Biochemist: The target is a WYL domain-containing protein from Planctomycetota, possibly just one domain of it.

Target sequence: MADSIRRILTQAARRSDDLVVQFDYCDAKGQTTRRVVSPIRFVSQDRFLGLCLCREEPRQFYLDRCSNAELLNAADVLMPMPMLATAG

Our 94-residue starting minibinder: MAQVFKNVKKGSRLVALLMLSRDKKEKKKLRKEALETIKKLKESVKDDPELVKLFEEVEKGVSDEEAVYSGEFYPLAQKSFAMGLRYVRRKAAQ

Folding the sequences together gives this model.
């Protein structure tokens, strides 16, 4: 799990295609919330710094508190396509 | 840089809402607010001429009732605000 999140964060931070990372974050009280973050850099082996889109500020996150990490295009997060009720 | 980050999010949301709106009065308000926000973004990022040009193109599309619904505008706006977010990230890393 930590290797997967570390690889995903590295991709998002180094790619010119403007990726962000969505993940579930478990706080110190055990509450889990969904976060979307533009990663800036690792600050240690267990923490990284990222722009938190919800809080609109830089924040540090513990890697081992992140789960279900997914790469997203920043463009689609900032301007989602209108939801279409398509049956796929 | 915090304000630029906020304006990238605000501008992208306003443009997206403008394109979805079907009410003439609402569209008028959204267009005005979007243009004001993009103007602030252009001033904030003026050390990046390529990004300024992208926001200028977004302004042109937002101002034109026909161009804003073109198949080329939505991707242009998406790219422009994503590059605005990248600008904020790069400045935060310095």
């Amino acid at each position: 799990m930590a290797d997967s999140i570390r690889r995903i964060l590295t991709q998002a931070a180094r790619r010119s295609d403007d990726l962000v990372v969505q993940f579930d974050y478990c706080d110190a009280k055990g509450q889990t919330t969904r976060r979307v973050v533009s990663p800036i850099r690792f600050v240690s082996q267990d923490r990284f710094l990222g722009l938190c889109l919800c809080r609109e500020e830089p924040r540090q996150f513990y890697l081992d508190r992140c789960s279900n990490a997914e790469l997203l295009n920043a463009a689609d997060v900032l301007m989602p396509m209108p939801m279409l009720a398509t049956a796929g | 840089m915090a304000q630029v980050f906020k304006n990238v999010k605000k501008g992208s949301r306003l443009v997206a809402l403008l394109m979805l709106s079907r009410d003439k009065k609402e569209k008028k308000k959204l267009r005005k607010e979007a243009l004001e926000t993009i103007k602030k973004l252009k001033e904030s990022v003026k050390d990046d001429p390529e990004l300024v040009k992208l926001f200028e193109e977004v302004e042109k599309g937002v101002s034109d009732e026909e161009a804003v619904y073109s198949g080329e505008f939505y991707p242009l706006a998406q790219k422009s605000f994503a590059m605005g977010l990248r600008y904020v990230r790069r400045k935060a890393a310095q």

Where is the site?

Structural biologist: It spans strands, loops and helical segments of the target, faced by the binder's first and fourth helices. All structures and binding effects here are computed predictions, not measurements.

Biochemist: I'll write changes in binder numbering, comparing each candidate with the incumbent, the best design so far. Take F5→I + R89→K. F5 lies against target L51, C52, L53, E56 and E57; R89 touches target P39 and I40 and hydrogen-bonds to the target's A12 backbone. How would you classify it?

Structural biologist: Strongly affinity-reducing, by prediction. I5 keeps only target L51 and E56, while K89 shifts to hydrogen-bond with target S38 and the S16 backbone. Either shortened side chain could be responsible.

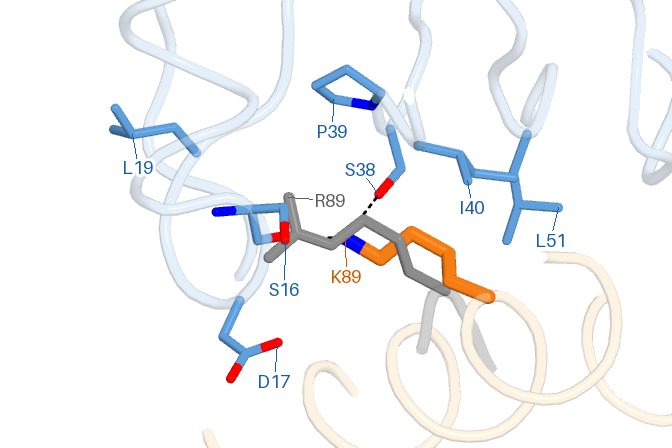
R89→K near target S16, S38, I40 and L51, with the old side chain gray, the new one orange and target residues blue. Only one of the repeated predictions is pictured each time, with dashes for its possible hydrogen bonds; the text follows the consensus of the predictions, so the two can differ.

Biochemist: S12, in the first helix, touches target L78 and M79 and hydrogen-bonds to that leucine's backbone. Would S12→T be a gain or a loss?

Structural biologist: A large predicted loss. Threonine keeps both neighbors but loses the hydrogen bond. Its extra methyl may keep the hydroxyl from lining up.

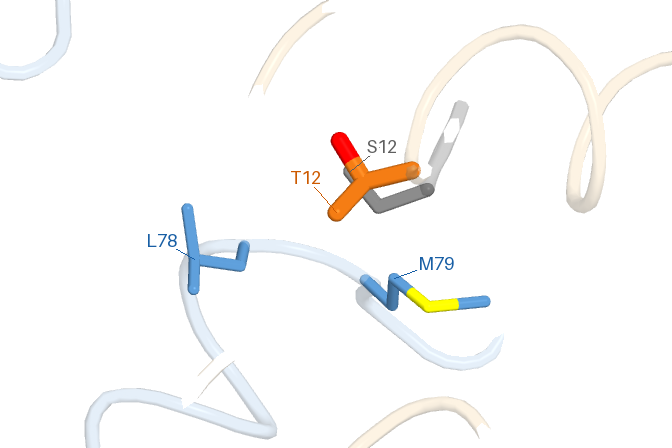
S12→T beside target L78 and M79.

Biochemist: Does F5→L, replacing the ring along target L51 to L53, E56 and E57, weaken binding?

Structural biologist: No, predicted binding looks about the same, and the incumbent stays. Leucine touches only target L51 and E56, but new salt bridges may compensate: binder K6 to target E56, and binder R86 to target D17.

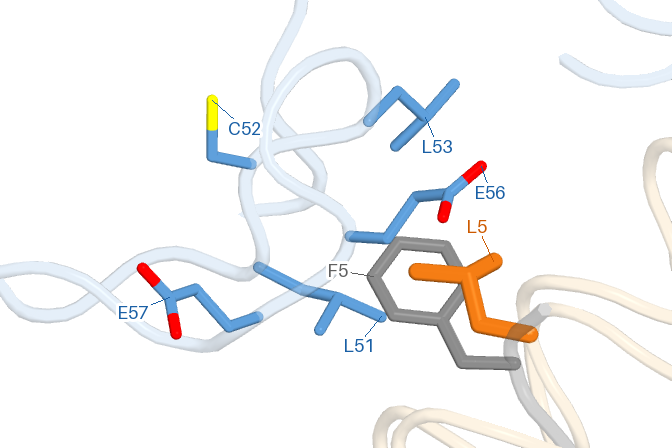
F5→L near target L51, L53 and E56.

Biochemist: L85, in the fourth helix, rests against target L78. Is it correct that L85→F outperforms the incumbent?

Structural biologist: Incorrect; it is predicted to underperform. The ring adds target V20, S38, L51 and L53, but binder F5 loses target C52 and E57. The extra bulk may disturb neighboring packing.

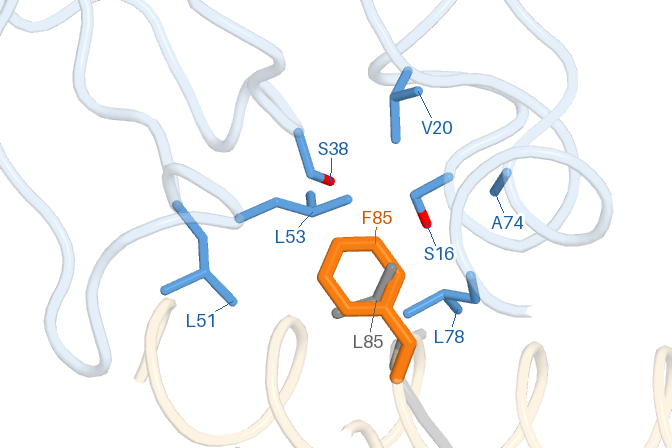
L85→F among target V20, S38, L51, L53 and L78.

Biochemist: K9 touches target L53 and E56, hydrogen-bonding to the former's backbone and forming a salt bridge with the latter. How does K9→Y classify?

Structural biologist: As sharply affinity-reducing in the model. Tyrosine touches both residues but makes neither polar interaction, suggesting that lysine's charged tip matters.

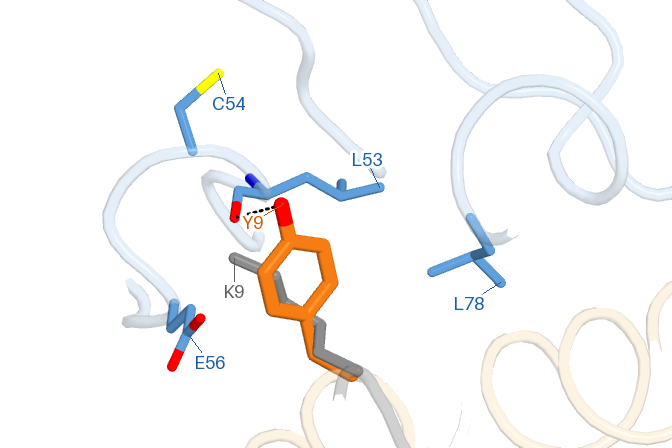
K9→Y beside target L53 and E56.

Biochemist: K9→N + L85→K replaces that same lysine and the leucine against target L78. Gain or loss?

Structural biologist: A heavy predicted loss, with no reliable placement of the binder. Asparagine is short and uncharged, and lysine brings charge to a greasy patch; either could contribute.

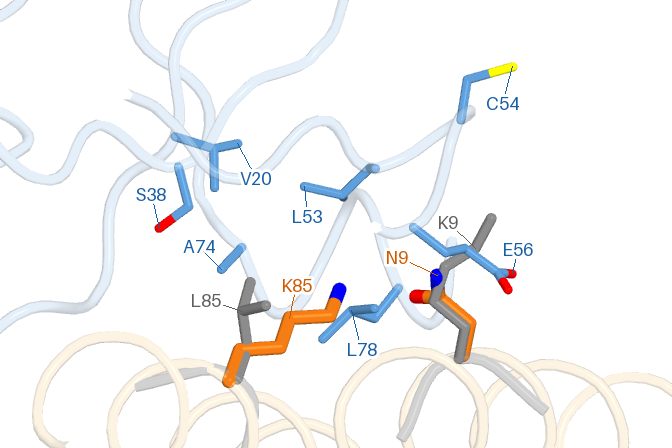
K9→N + L85→K laid onto the earlier pose, near target L53, E56 and L78.

Biochemist: L20 touches target P82. Y74 lies along target M79, P80 and M81, hydrogen-bonding to the M79 and P80 backbone. Does L20→A + Y74→F weaken binding?

Structural biologist: No, it looks unaffected in the prediction, so neither change is kept. A20 only grazes target P82, and F74 keeps its neighbors without the hydrogen bonds. The hydroxyl seems dispensable.

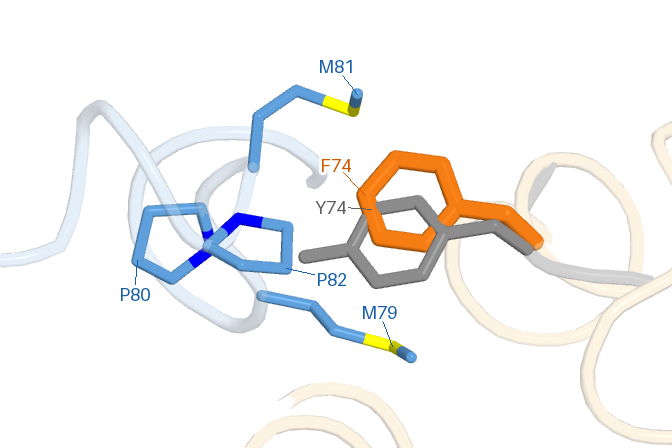
Y74→F beside target M79, P80 and M81.

Biochemist: S12→M replaces the serine bonded to the target's L78 backbone. Does it outperform the incumbent?

Structural biologist: No, it is predicted to fall far behind. Methionine touches target L78 and M79 but, like threonine, lacks that hydrogen bond. Greasy contact apparently cannot replace it.

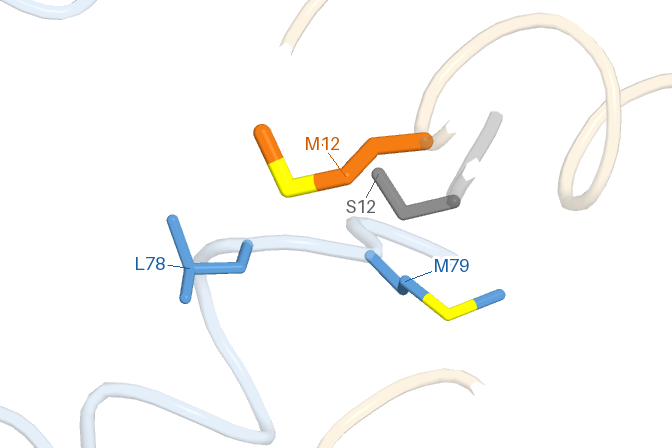
S12→M beside target L78 and M79.

Biochemist: How would you classify K9→W, at the lysine that engages target L53 and E56?

Structural biologist: Strongly affinity-reducing, as computed, and the model cannot settle on a pose. Tryptophan cannot form the salt bridge and may also be too bulky.

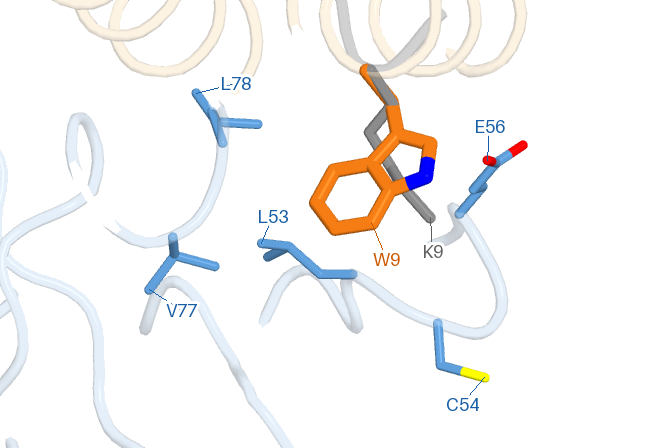
K9→W laid onto the earlier pose, near target L53 and E56.

Biochemist: Consider Y74→F + Q78→L. Y74 lines target M79 to M81. Binder Q78 touches target A75 and M79, hydrogen-bonding to D76 and the M79 backbone. Gain or loss?

Structural biologist: A predicted gain, and this becomes the incumbent. F74 touches target M79 and M81, the new leucine touches target A75 and M79, and binder M19 and L20 now reach target M81. Both changed positions lose their hydrogen bonds, so this methionine-rich loop may prefer hydrophobic cover. Neither change is tested alone.

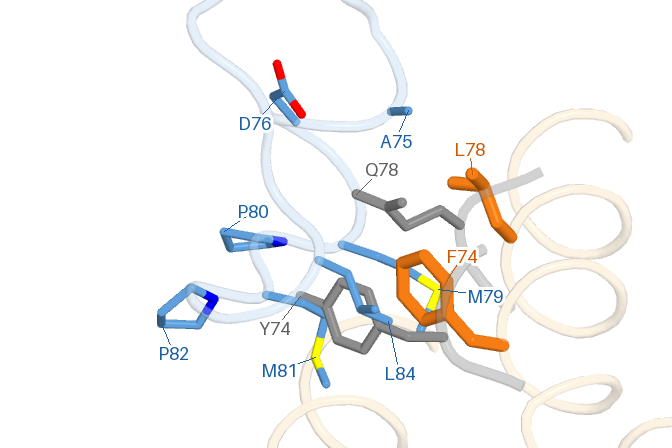
Y74→F + Q78→L around target A75, M79 and M81.

Biochemist: V15, in the first helix, also touches target M79. Does V15→F weaken binding?

Structural biologist: Yes, severely, according to the prediction. Phenylalanine still touches only target M79. The contacts don't explain the drop, though crowding is possible.

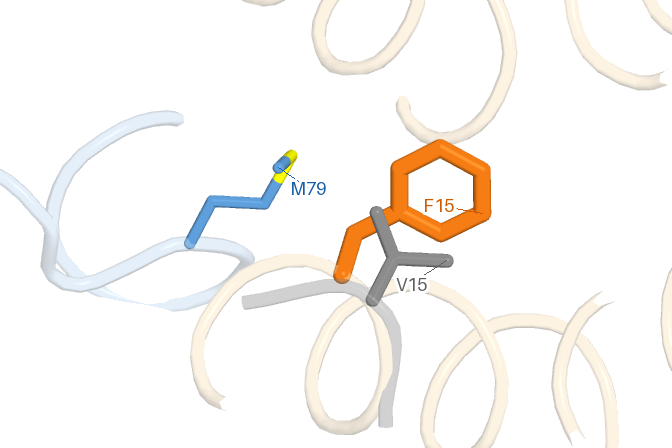
V15→F beside target M79.

Biochemist: K9 still bonds to target E56 and the L53 backbone. Would K9→I outperform the incumbent?

Structural biologist: No, it is expected to underperform. The binder adopts a different pose, with I9 against target D17. Losing lysine's polar anchor plausibly lets it move.

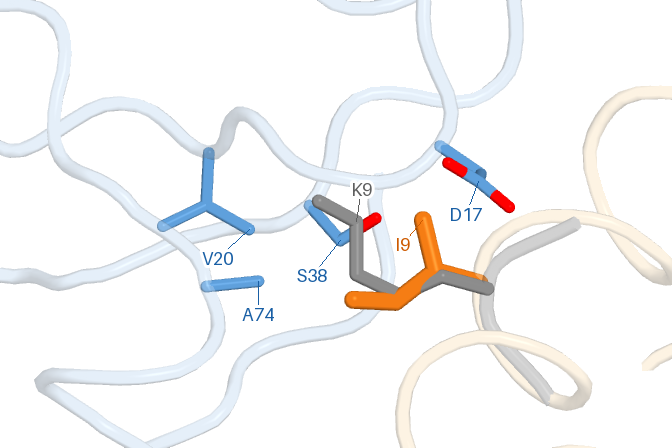
K9→I near target D17, with the old binder laid onto the new pose.

Biochemist: In the incumbent, L85 contacts target L51, and R86 forms a salt bridge with target D17. Classify L85→H + R86→E.

Structural biologist: Predicted to be strongly affinity-reducing, with no dependable pose. Glutamate could repel target D17, and histidine may suit the leucine surface poorly. Their effects can't be separated.

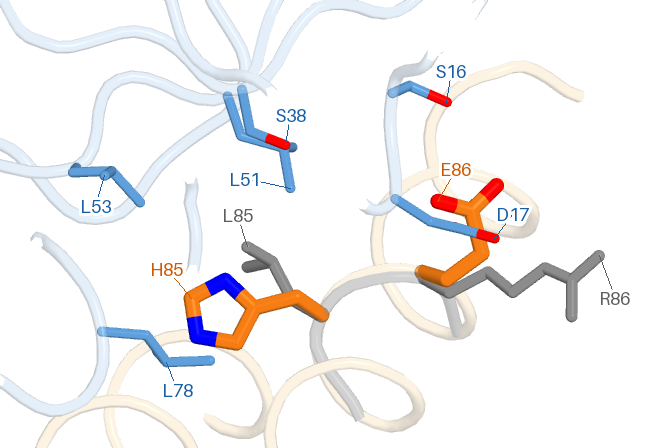
L85→H + R86→E laid onto the earlier pose, near target D17 and L51.

Biochemist: A82, in the fourth helix, now just brushes target L78. Is A82→I a gain or a loss?

Structural biologist: A gain in the model, so it joins Y74→F + Q78→L in the incumbent. Isoleucine reaches target D17, A74 and L78, probably filling space that alanine leaves empty.

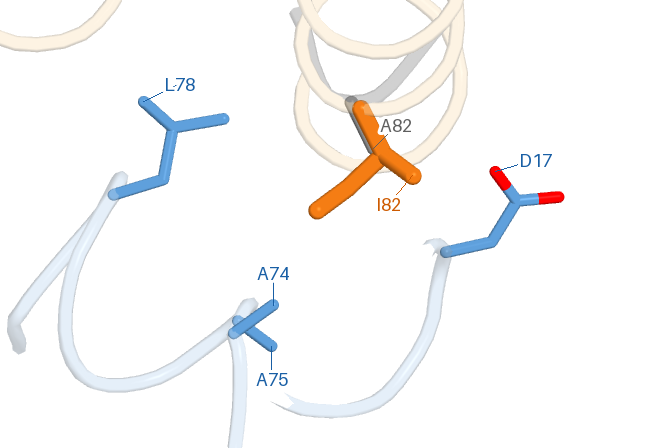
A82→I among target D17, A74 and L78.

Biochemist: R89 now lies against target I40 and L51, hydrogen-bonds to target S38 and the S16 backbone, and pairs with target D17. Does R89→G weaken binding?

Structural biologist: Yes, predicted binding drops steeply. Glycine hardly reaches target I40 and L51, and the polar network disappears. That probably explains it, though glycine can also loosen a helix.

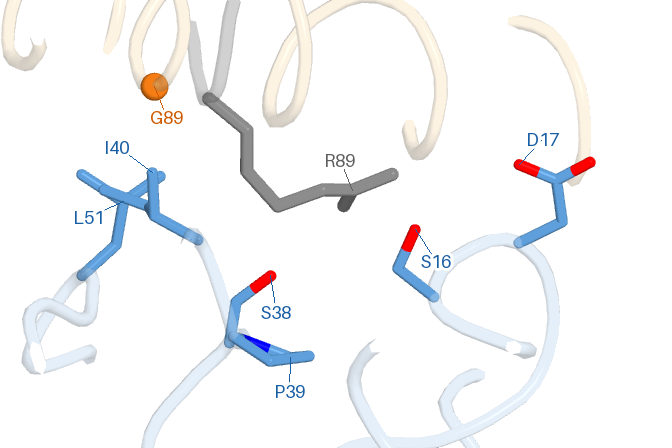
R89→G near target S16, D17, S38, I40 and L51.

Biochemist: A77, in the fourth helix, touches target M79. Is it correct that A77→V outperforms the incumbent?

Structural biologist: Incorrect; the prediction puts it behind. Valine keeps that contact, but binder S12 and V15 lose theirs with target M79. The branched side chain may nudge the methionine away.

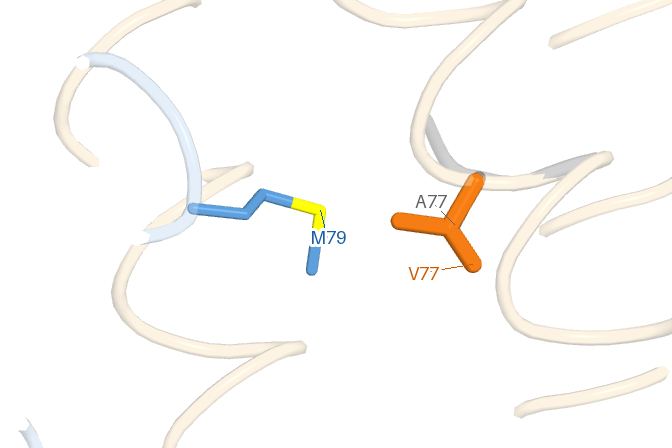
A77→V beside target M79.

Biochemist: How does S12→L + I82→W classify? S12 touches target M79 and bonds to the target's L78 backbone; I82 meets target D17, A74 and L78.

Structural biologist: As strongly affinity-reducing, by prediction. The pose changes: L12 meets target L51, and W82 lies against target L53, E56 and E57. Either larger side chain might be incompatible with the earlier fit.

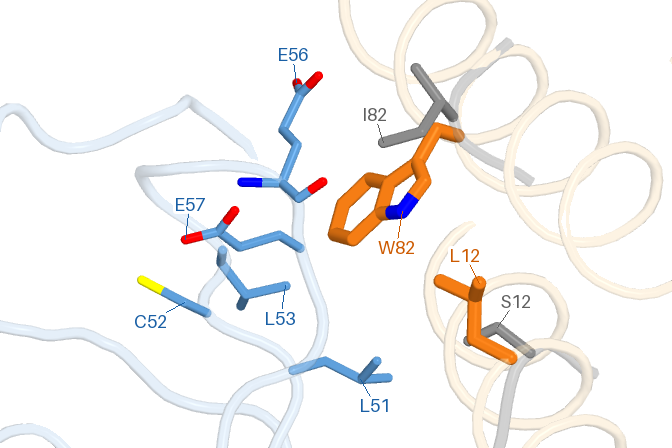
S12→L + I82→W near target L51, L53, E56 and E57, with the old binder laid onto the new pose.

Biochemist: Which design is best overall?

Structural biologist: The one carrying Y74→F + Q78→L + A82→I. It is predicted to bind far better than the start, with a confidently modelled interface.

Final sequence: MAQVFKNVKKGSRLVALLMLSRDKKEKKKLRKEALETIKKLKESVKDDPELVKLFEEVEKGVSDEEAVYSGEFFPLALKSFIMGLRYVRRKAAQ

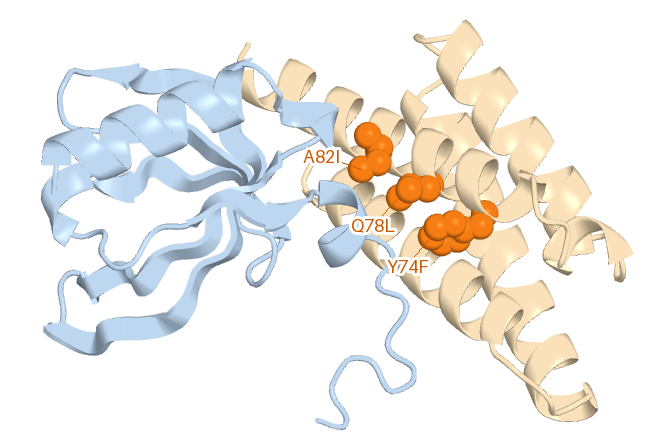
The final complex, with the target pale blue, the binder pale orange and the side chains changed by Y74→F + Q78→L + A82→I as orange spheres.

Biochemist: What does this target want from a binder?

Structural biologist: The predictions favor well-fitted hydrophobic side chains between precise polar anchors. Binder F74, L78 and I82 cover the target's A74 to M81 stretch. Binder L85 and F5 meet target L51, with leucine an acceptable alternative at position 5.

For anchors, they favor binder K9 reaching target E56 and the L53 backbone, a small serine at 12 bonding to the target's L78 backbone, and R89 engaging target S16, D17 and S38. Binder R86 also pairs with target D17, though it is never changed alone.

They argue against replacing those anchors, and against extra bulk at binder positions 15, 77 and 85. A larger side chain appears to help where there is room, as with isoleucine at 82, but touching more of the target does not by itself improve predicted binding.